The nanobody covered a largely helical surface of the proteic killer suppression protein from Actinomycetes, where charged and nonpolar side chains lay intermixed and extended into neighbouring loops. All structures and binding effects described here were inferred by computation, not observed experimentally.

Target sequence: MIRSFSSKDTERIWHEQYVKRVDRMVQRATLRKLELIHAAKDVEDLRVPPVNRLERLVGDRRGRHSTRVNAQSRLCFVWREGGADNVELVDYH

Starting nanobody: QLQLVESGGGLVQAGGSMRLSCAASRNIIAFEVGWHRQAPGKQRELVAKIFLRTTDYADSVKGRFTISRDNTKNTVYLQMNSLKVEDTAVYYCAAYLAFRGKEYWGQGTQVTVSS

Modelled complex:
């Protein structure tokens, strides 16, 4: 279950609102991944299928996870007790 | 909009096997997907469902039927083994997205088990 967002654009995508600076195909792919994150009961639910590329971030992002949206974008979040906090779409050109 | 198309039904001898497919028009990984069946004169009943890593089965099919999915093909399967005449029904695929309140149904596929 998604409990919070750390980006207004990501929250707007979740509510199916227009986000001018995010490509429409990226918005659609992001929404599908957000649906999966919200439905998940355990972070391991996100590891299948492997194309999700669920990763645990290291360093100043320790304790965070990310999952792939496309080749250039990921969703980052903190997972704890059945939910996701600080969900954010991140672009890694 | 989500479209579901069932396939794989037909006539099979008792004790035989059959695999049903439910093809979705989009990614359904976040959906609860189930197979339901309706025999003539009976109410529609849940047969099997899959949600994330969890599967569940009606007692009448436990050990004989297996639900699975291939998320790369947006397809859910029902493998039916050791078929009985009482398994004769129209089988429907249904997908439910609970947090959006959206429910979608396929057209159904006939399964007929002859003795």
């Amino acid at each position: 279950m998604i409990r919070s967002f750390s980006s207004k654009d990501t929250e707007r995508i979740w509510h199916e609102q227009y986000v001018k600076r995010v490509d429409r195909m990226v918005q659609r792919a992001t929404l599908r991944k957000l649906e999966l994150i919200h439905a998940a009961k355990d972070v391991e639910d996100l590891r299948v299928p492997p194309v999700n590329r669920l990763e645990r971030l290291v360093g100043d992002r320790r304790g965070r996870h990310s999952t792939r949206v496309n080749a250039q974008s990921r969703l980052c979040f903190v997972w704890r007790e059945g939910g996701a906090d600080n969900v954010e779409l991140v672009d890694y050109h | 909009q989500l479209q579901l198309v069932e396939s794989g039904g037909g006539l099979v001898q008792a004790g035989g096997s059959m695999r049903l497919s439910c093809a979705a028009s989009r990614n359904i990984i976040a959906f609860e997907v189930g197979w339901h069946r309706q025999a003539p004169g009976k109410q529609r009943e849940l047969v099997a469902k899959i949600f994330l890593r969890t599967t569940d089965y009606a007692d009448s099919v436990k050990g004989r039927f297996t639900i699975s999915r291939d998320n790369t093909k947006n397809t859910v399967y029902l493998q039916m083994n050791s078929l009985k005449v009482e398994d004769t029904a129209v089988y429907y695929c249904a997908a439910y997205l609970a947090f959006r309140g959206k429910e979608y149904w396929g057209q159904g596929t006939q399964v007929t088990v002859s003795s």

Numbering is sequential along each chain, without an antibody scheme. Each round altered the best design so far, termed the parent sequence.

## Round 1: Phe99Ser

In the binder's CDR3 loop, Phe99 rested against target Trp14, Glu35 and His38. Phe99Ser was predicted to boost binding and was kept. Serine retained the Trp14 and His38 contacts, suggesting that the ring had been an awkward neighbour for acidic Glu35.

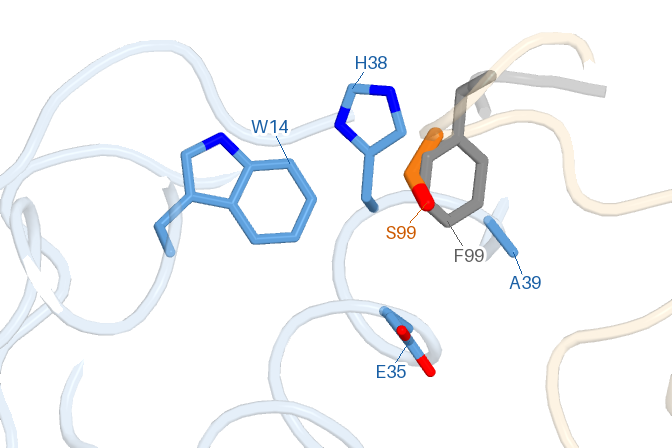
Phe99Ser (old side chain gray, new orange) with target Trp14, Glu35 and His38 (blue). Dashes in these pictures mark polar contacts in a single prediction; the text follows the consensus of the predictions, so the two can differ.

## Round 2: Phe51Leu

Phe51Leu replaced a CDR2 ring lying against target Ala39. Predicted affinity was higher, and the swap was retained. Leucine only grazed Ala39 and Lys41, but binder Leu52 gained contacts with target Ala39 and Ala40, perhaps because the loop could settle closer.

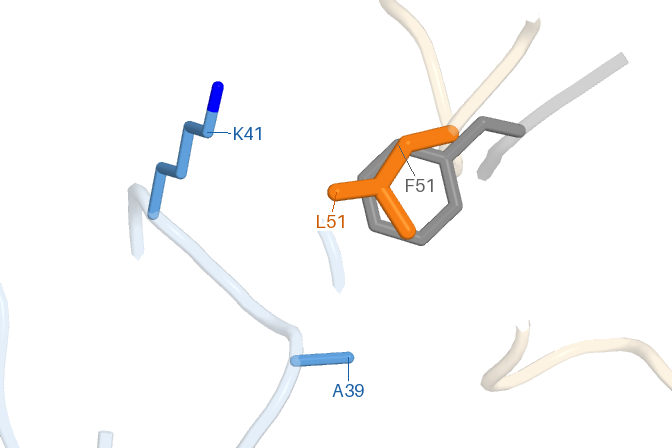
Phe51Leu with target Ala39 and Lys41.

## Round 3: Arg53Thr

CDR2's Arg53 touched target Glu44 and formed a salt bridge with Asp45. The predicted effect of Arg53Thr was negative, so it was dropped. Short, neutral threonine scarcely reached Asp45, making the lost charge pair a likely cause.

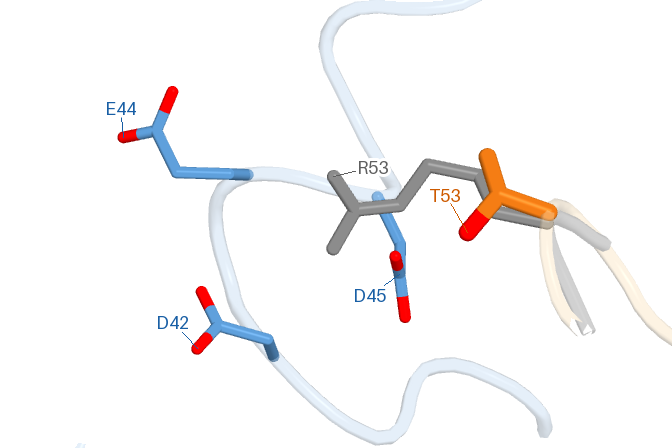
Arg53Thr with target Asp42, Glu44 and Asp45.

## Round 4: Leu97Val and Arg100Lys

In CDR3, Leu97 contacted target Glu35, while Arg100 hydrogen-bonded to the Trp14 backbone and paired with Glu16. Together, Leu97Val and Arg100Lys gave a poorer predicted binder and were discarded. Valine made no steady contact and lysine merely brushed Glu16; either loss could have mattered.

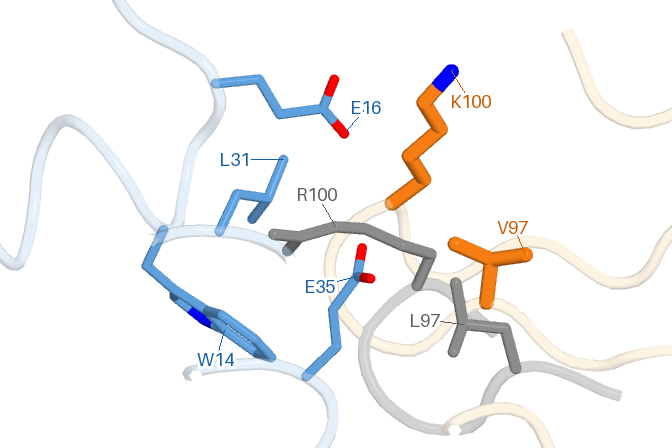
Leu97Val and Arg100Lys with target Trp14, Glu16 and Glu35.

## Round 5: Arg26Tyr and Ser99Val

Arg26Tyr replaced a CDR1 arginine that paired with target Glu35 beside like-charged Arg32, while Ser99Val altered the contact with Trp14 and His38. Predicted affinity was lower, and neither was kept. Valine preserved serine's contacts, whereas tyrosine only grazed Arg32, tentatively implicating the lost salt bridge, although binder Arg100 now paired with Glu35.

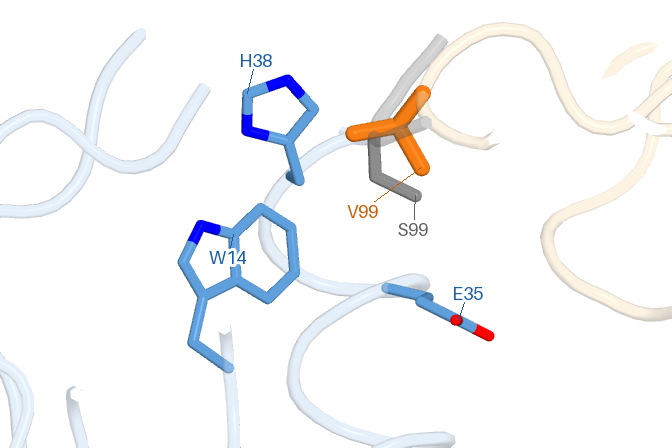
Ser99Val with target Trp14, Glu35 and His38.

## Round 6: Leu52Phe

Leu52Phe enlarged a CDR2 residue touching target Ala39, Ala40 and Asp45. Predicted affinity was essentially unchanged, and leucine stayed. The ring additionally reached target Leu36, but packing lost by binder Arg53 and Leu97 may have offset this.

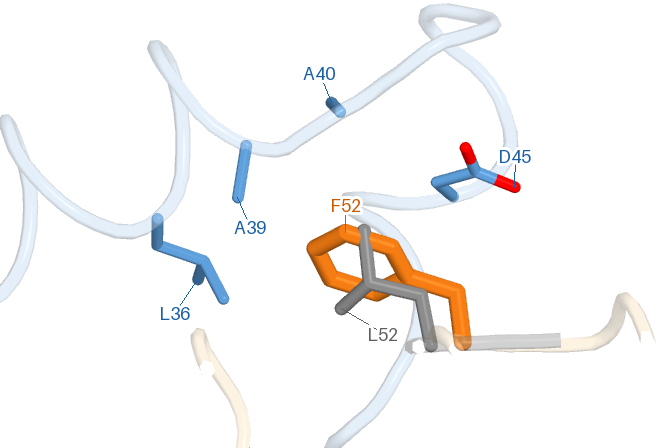
Leu52Phe with target Leu36, Ala39, Ala40 and Asp45.

## Round 7: Arg53Lys

Arg53Lys exchanged one cation for another against target Glu44 and Asp45. The swap was predicted to diminish binding and was rejected. Lysine hardly touched Asp45, suggesting that the salt bridge needed arginine's reach and broad guanidinium group as well as its charge.

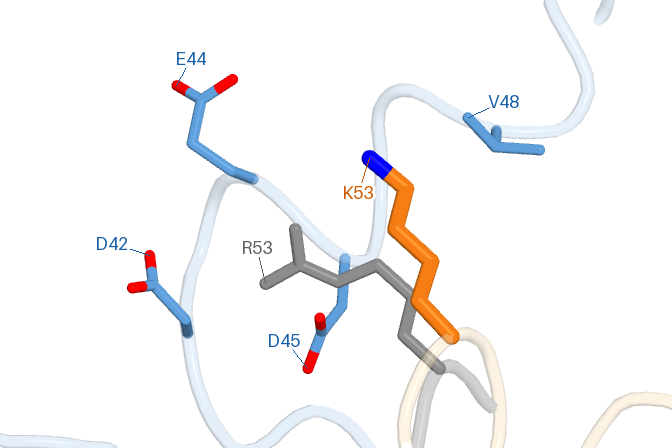
Arg53Lys with target Asp42, Glu44 and Asp45.

## Round 8: Arg53Thr and Ser99Tyr

Arg53Thr, at the contact with target Glu44 and Asp45, was combined with Ser99Tyr, beside Trp14 and His38. Predicted affinity was far lower, and the parent sequence stood. The complex could not be modelled reliably, so contacts offered no explanation.

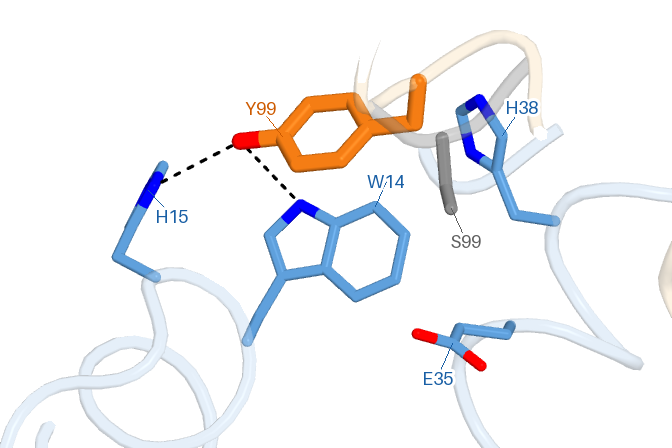
Ser99Tyr with target Trp14, Glu35 and His38.

## Round 9: Ala30Lys and Arg53Lys

Ala30Lys lengthened a CDR1 residue touching target Glu35, and Arg53Lys again replaced the partner of Asp45. This much poorer predicted binder was discarded. Its placement on the target was uncertain, leaving crowding at position 30 only a conjecture.

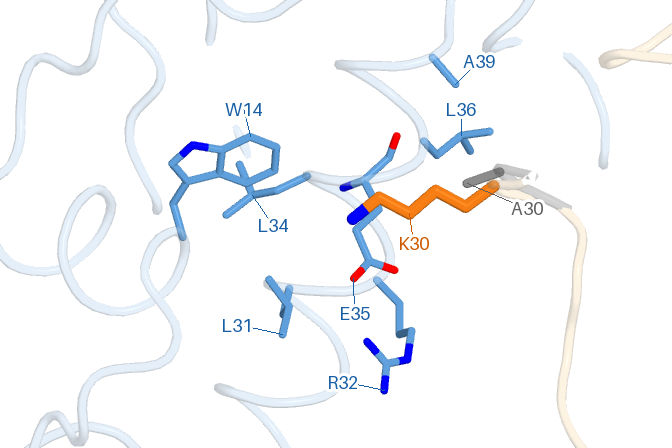
Ala30Lys, superimposed on the earlier design's pose, with target Arg32, Glu35 and Leu36.

## Round 10: Ile29Leu and Thr54His

Ile29Leu reshaped a CDR1 side chain lying on target Leu36 and Pro49, while Thr54His replaced a CDR2 residue without stable contacts. The predicted effect was positive, and both entered the parent sequence. Leucine kept the same partners, whereas histidine met target Lys41 and hydrogen-bonded to Asp45. Binder Arg53 also gained a salt bridge to target Asp42. These polar contacts plausibly helped, though neither swap was tested alone.

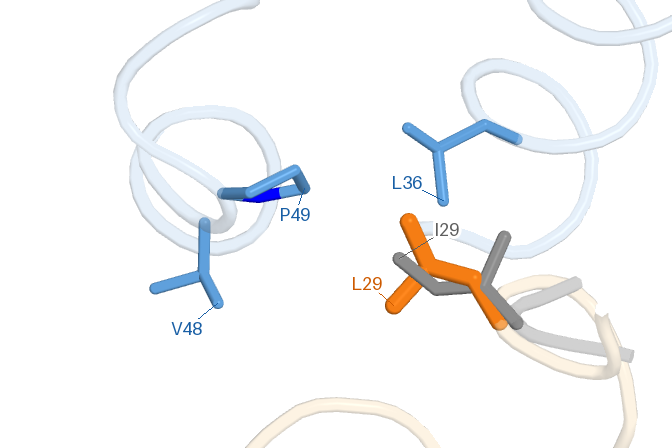
Ile29Leu with target Leu36, Val48 and Pro49.

## Round 11: Leu29Gly and Leu97Ile

Leu29Gly removed the side chain covering target Leu36 and Pro49, and Leu97Ile altered one that by now just grazed Glu35. The pair was predicted to diminish binding and was dropped. Isoleucine packed against Glu35, but glycine barely met Leu36, so lost hydrophobic contact or greater loop flexibility probably dominated.

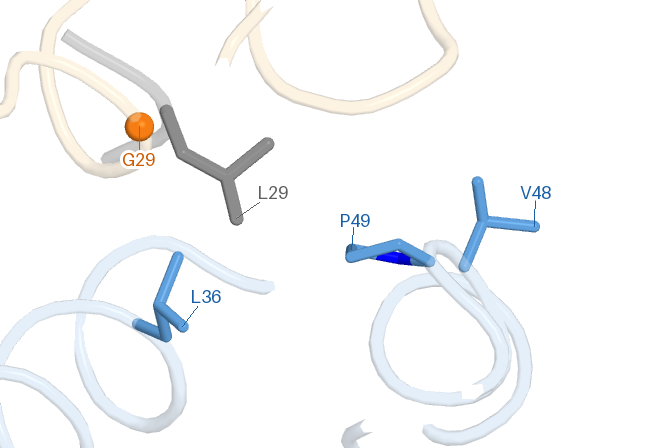
Leu29Gly with target Leu36, Val48 and Pro49.

## Round 12: Leu97Lys and Ser99Trp

Leu97Lys changed the light contact with target Glu35, while Ser99Trp enlarged the residue against Trp14 and His38. Predicted affinity was lower, and neither was retained. Lysine formed a salt bridge with Glu35, and tryptophan spanned Trp14, Glu35, His38 and Ala39. These added contacts did not explain the decline.

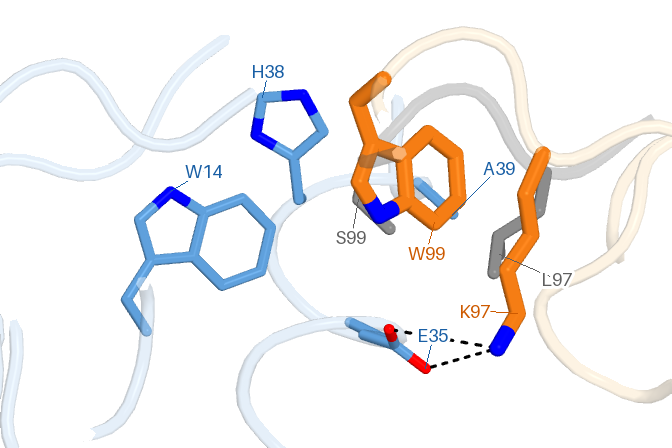
Leu97Lys and Ser99Trp with target Trp14, Glu35 and His38.

## Round 13: Leu29Ile and Arg53Thr

Leu29Ile restored isoleucine beside target Leu36 and Pro49, and Arg53Thr replaced the partner of Asp42 and Asp45. The variant, a poorer predicted binder, was set aside. Isoleucine held both contacts but threonine made neither salt bridge, the likelier cause given round 3.

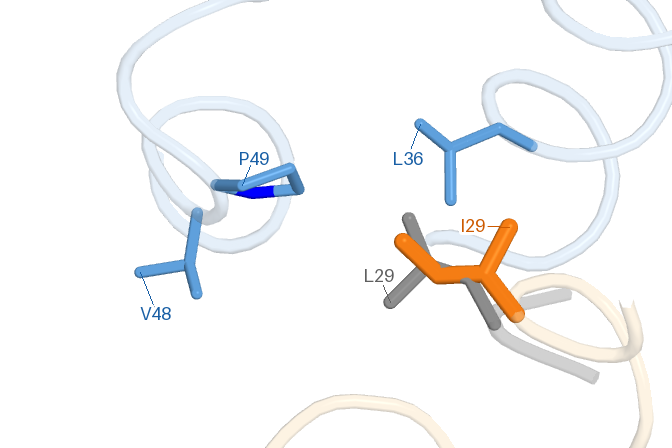
Leu29Ile with target Leu36, Val48 and Pro49.

## Round 14: Ala30Phe and Arg53Asn

Ala30Phe put a ring where alanine met target Glu35 and Leu36, while Arg53Asn removed the charge facing Asp42 and Asp45. The predicted effect was strongly negative, and both were rejected. Phenylalanine kept alanine's partners, asparagine only brushed Asp45, and binder Leu29 lost target Pro49. A displaced CDR1 may have compounded the missing salt bridges.

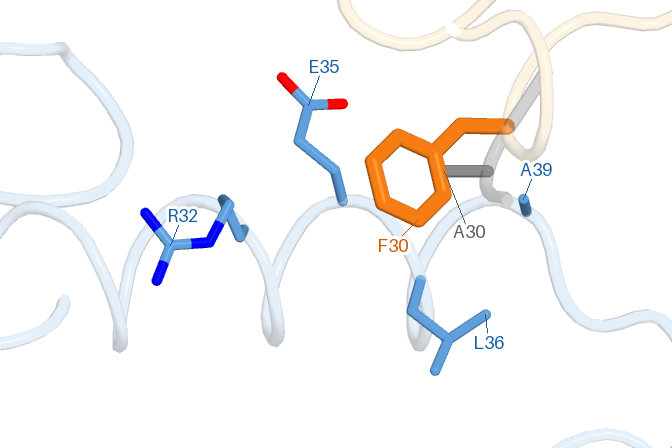
Ala30Phe with target Arg32, Glu35 and Leu36.

## Round 15: Leu52Phe and Ser99Arg

Leu52Phe returned, where leucine now touched target Leu36, Ala40 and Asp45, alongside Ser99Arg at the Trp14 and His38 contact. The result was a better predicted binder and became the parent sequence. Phenylalanine added target Ala39; arginine lay against Trp14 and Leu31 and formed salt bridges with Glu16 and Glu35. Since Leu52Phe alone had been neutral in an earlier background, arginine probably contributed more.

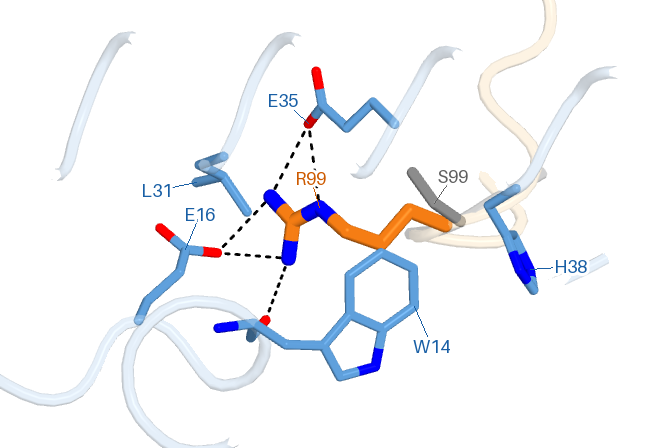
Ser99Arg with target Trp14, Glu16, Leu31 and Glu35.

## Round 16: Ala30Asp and Leu97Arg

Ala30Asp and Leu97Arg placed charges at two positions touching target Glu35, the first also contacting Leu36. Predicted affinity was much lower, and the pair was discarded. Arg97 paired with Glu35, but Asp30 brought a like charge close to it and binder Arg26 lost its salt bridge, suggesting repulsion and a disturbed charge network.

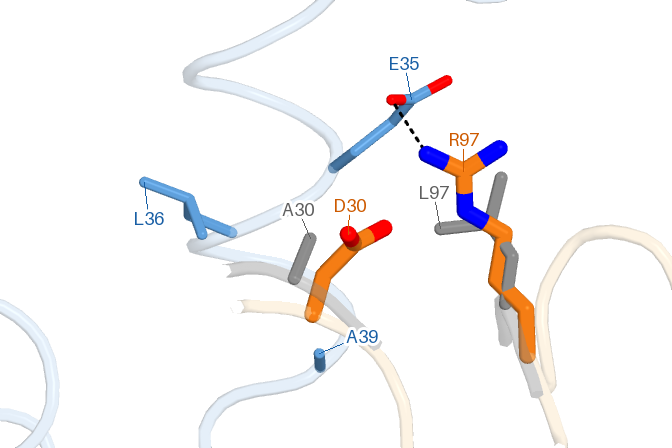
Ala30Asp and Leu97Arg with target Glu35, Leu36 and Ala39.

## Round 17: Arg99Phe

Arg99Phe restored the original ring in place of the arginine bridging target Glu16 and Glu35. It was predicted to diminish binding sharply, so arginine stayed. Phenylalanine touched Trp14, Glu35, His38 and Ala39, but such packing apparently could not replace the two salt bridges.

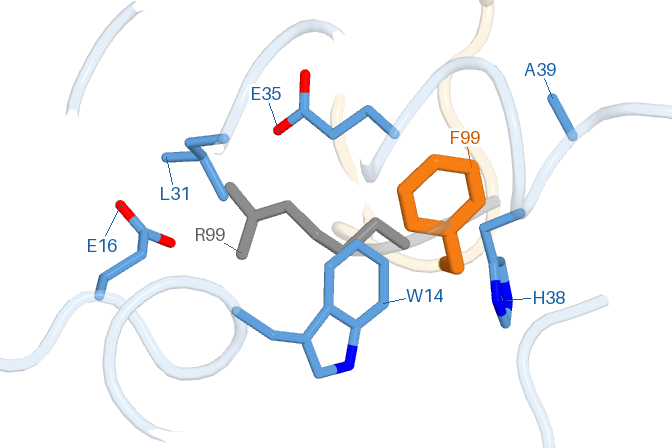
Arg99Phe with target Trp14, Glu16, Glu35 and His38.

## What the predictions favored

The best design, from round 15, carried Ile29Leu, Phe51Leu, Leu52Phe, Thr54His and Phe99Arg. Its interface was confidently modelled, and its predicted affinity was far higher than the starting nanobody's.

Final sequence: QLQLVESGGGLVQAGGSMRLSCAASRNILAFEVGWHRQAPGKQRELVAKILFRHTDYADSVKGRFTISRDNTKNTVYLQMNSLKVEDTAVYYCAAYLARRGKEYWGQGTQVTVSS

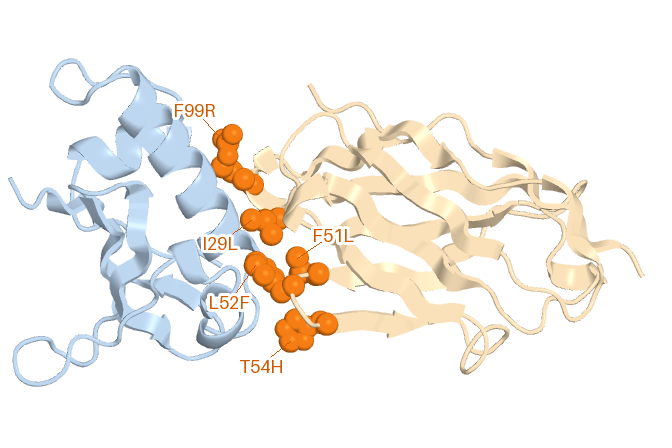
The final complex, with the target pale blue, the binder pale orange and changed side chains as orange spheres.

The predictions favored arginines at two acidic patches: binder Arg53 against target Asp42 and Asp45, and binder Arg99 against target Glu16 and Glu35. Single swaps supported both, and also indicated leucine over phenylalanine at binder position 51, with either acceptable at 52. Combined swaps gave weaker support for salt-bridging Arg26 and Arg100, hydrogen-bonding His54, Leu97, a small Ala30, and an aliphatic residue at 29 against target Pro49.

The changes to avoid were replacing Arg53, even with lysine, placing an aromatic ring at 99 and, less certainly, adding bulk or charge at 30. Predicted binding appeared to depend more on well-placed charge pairs than on additional contact alone.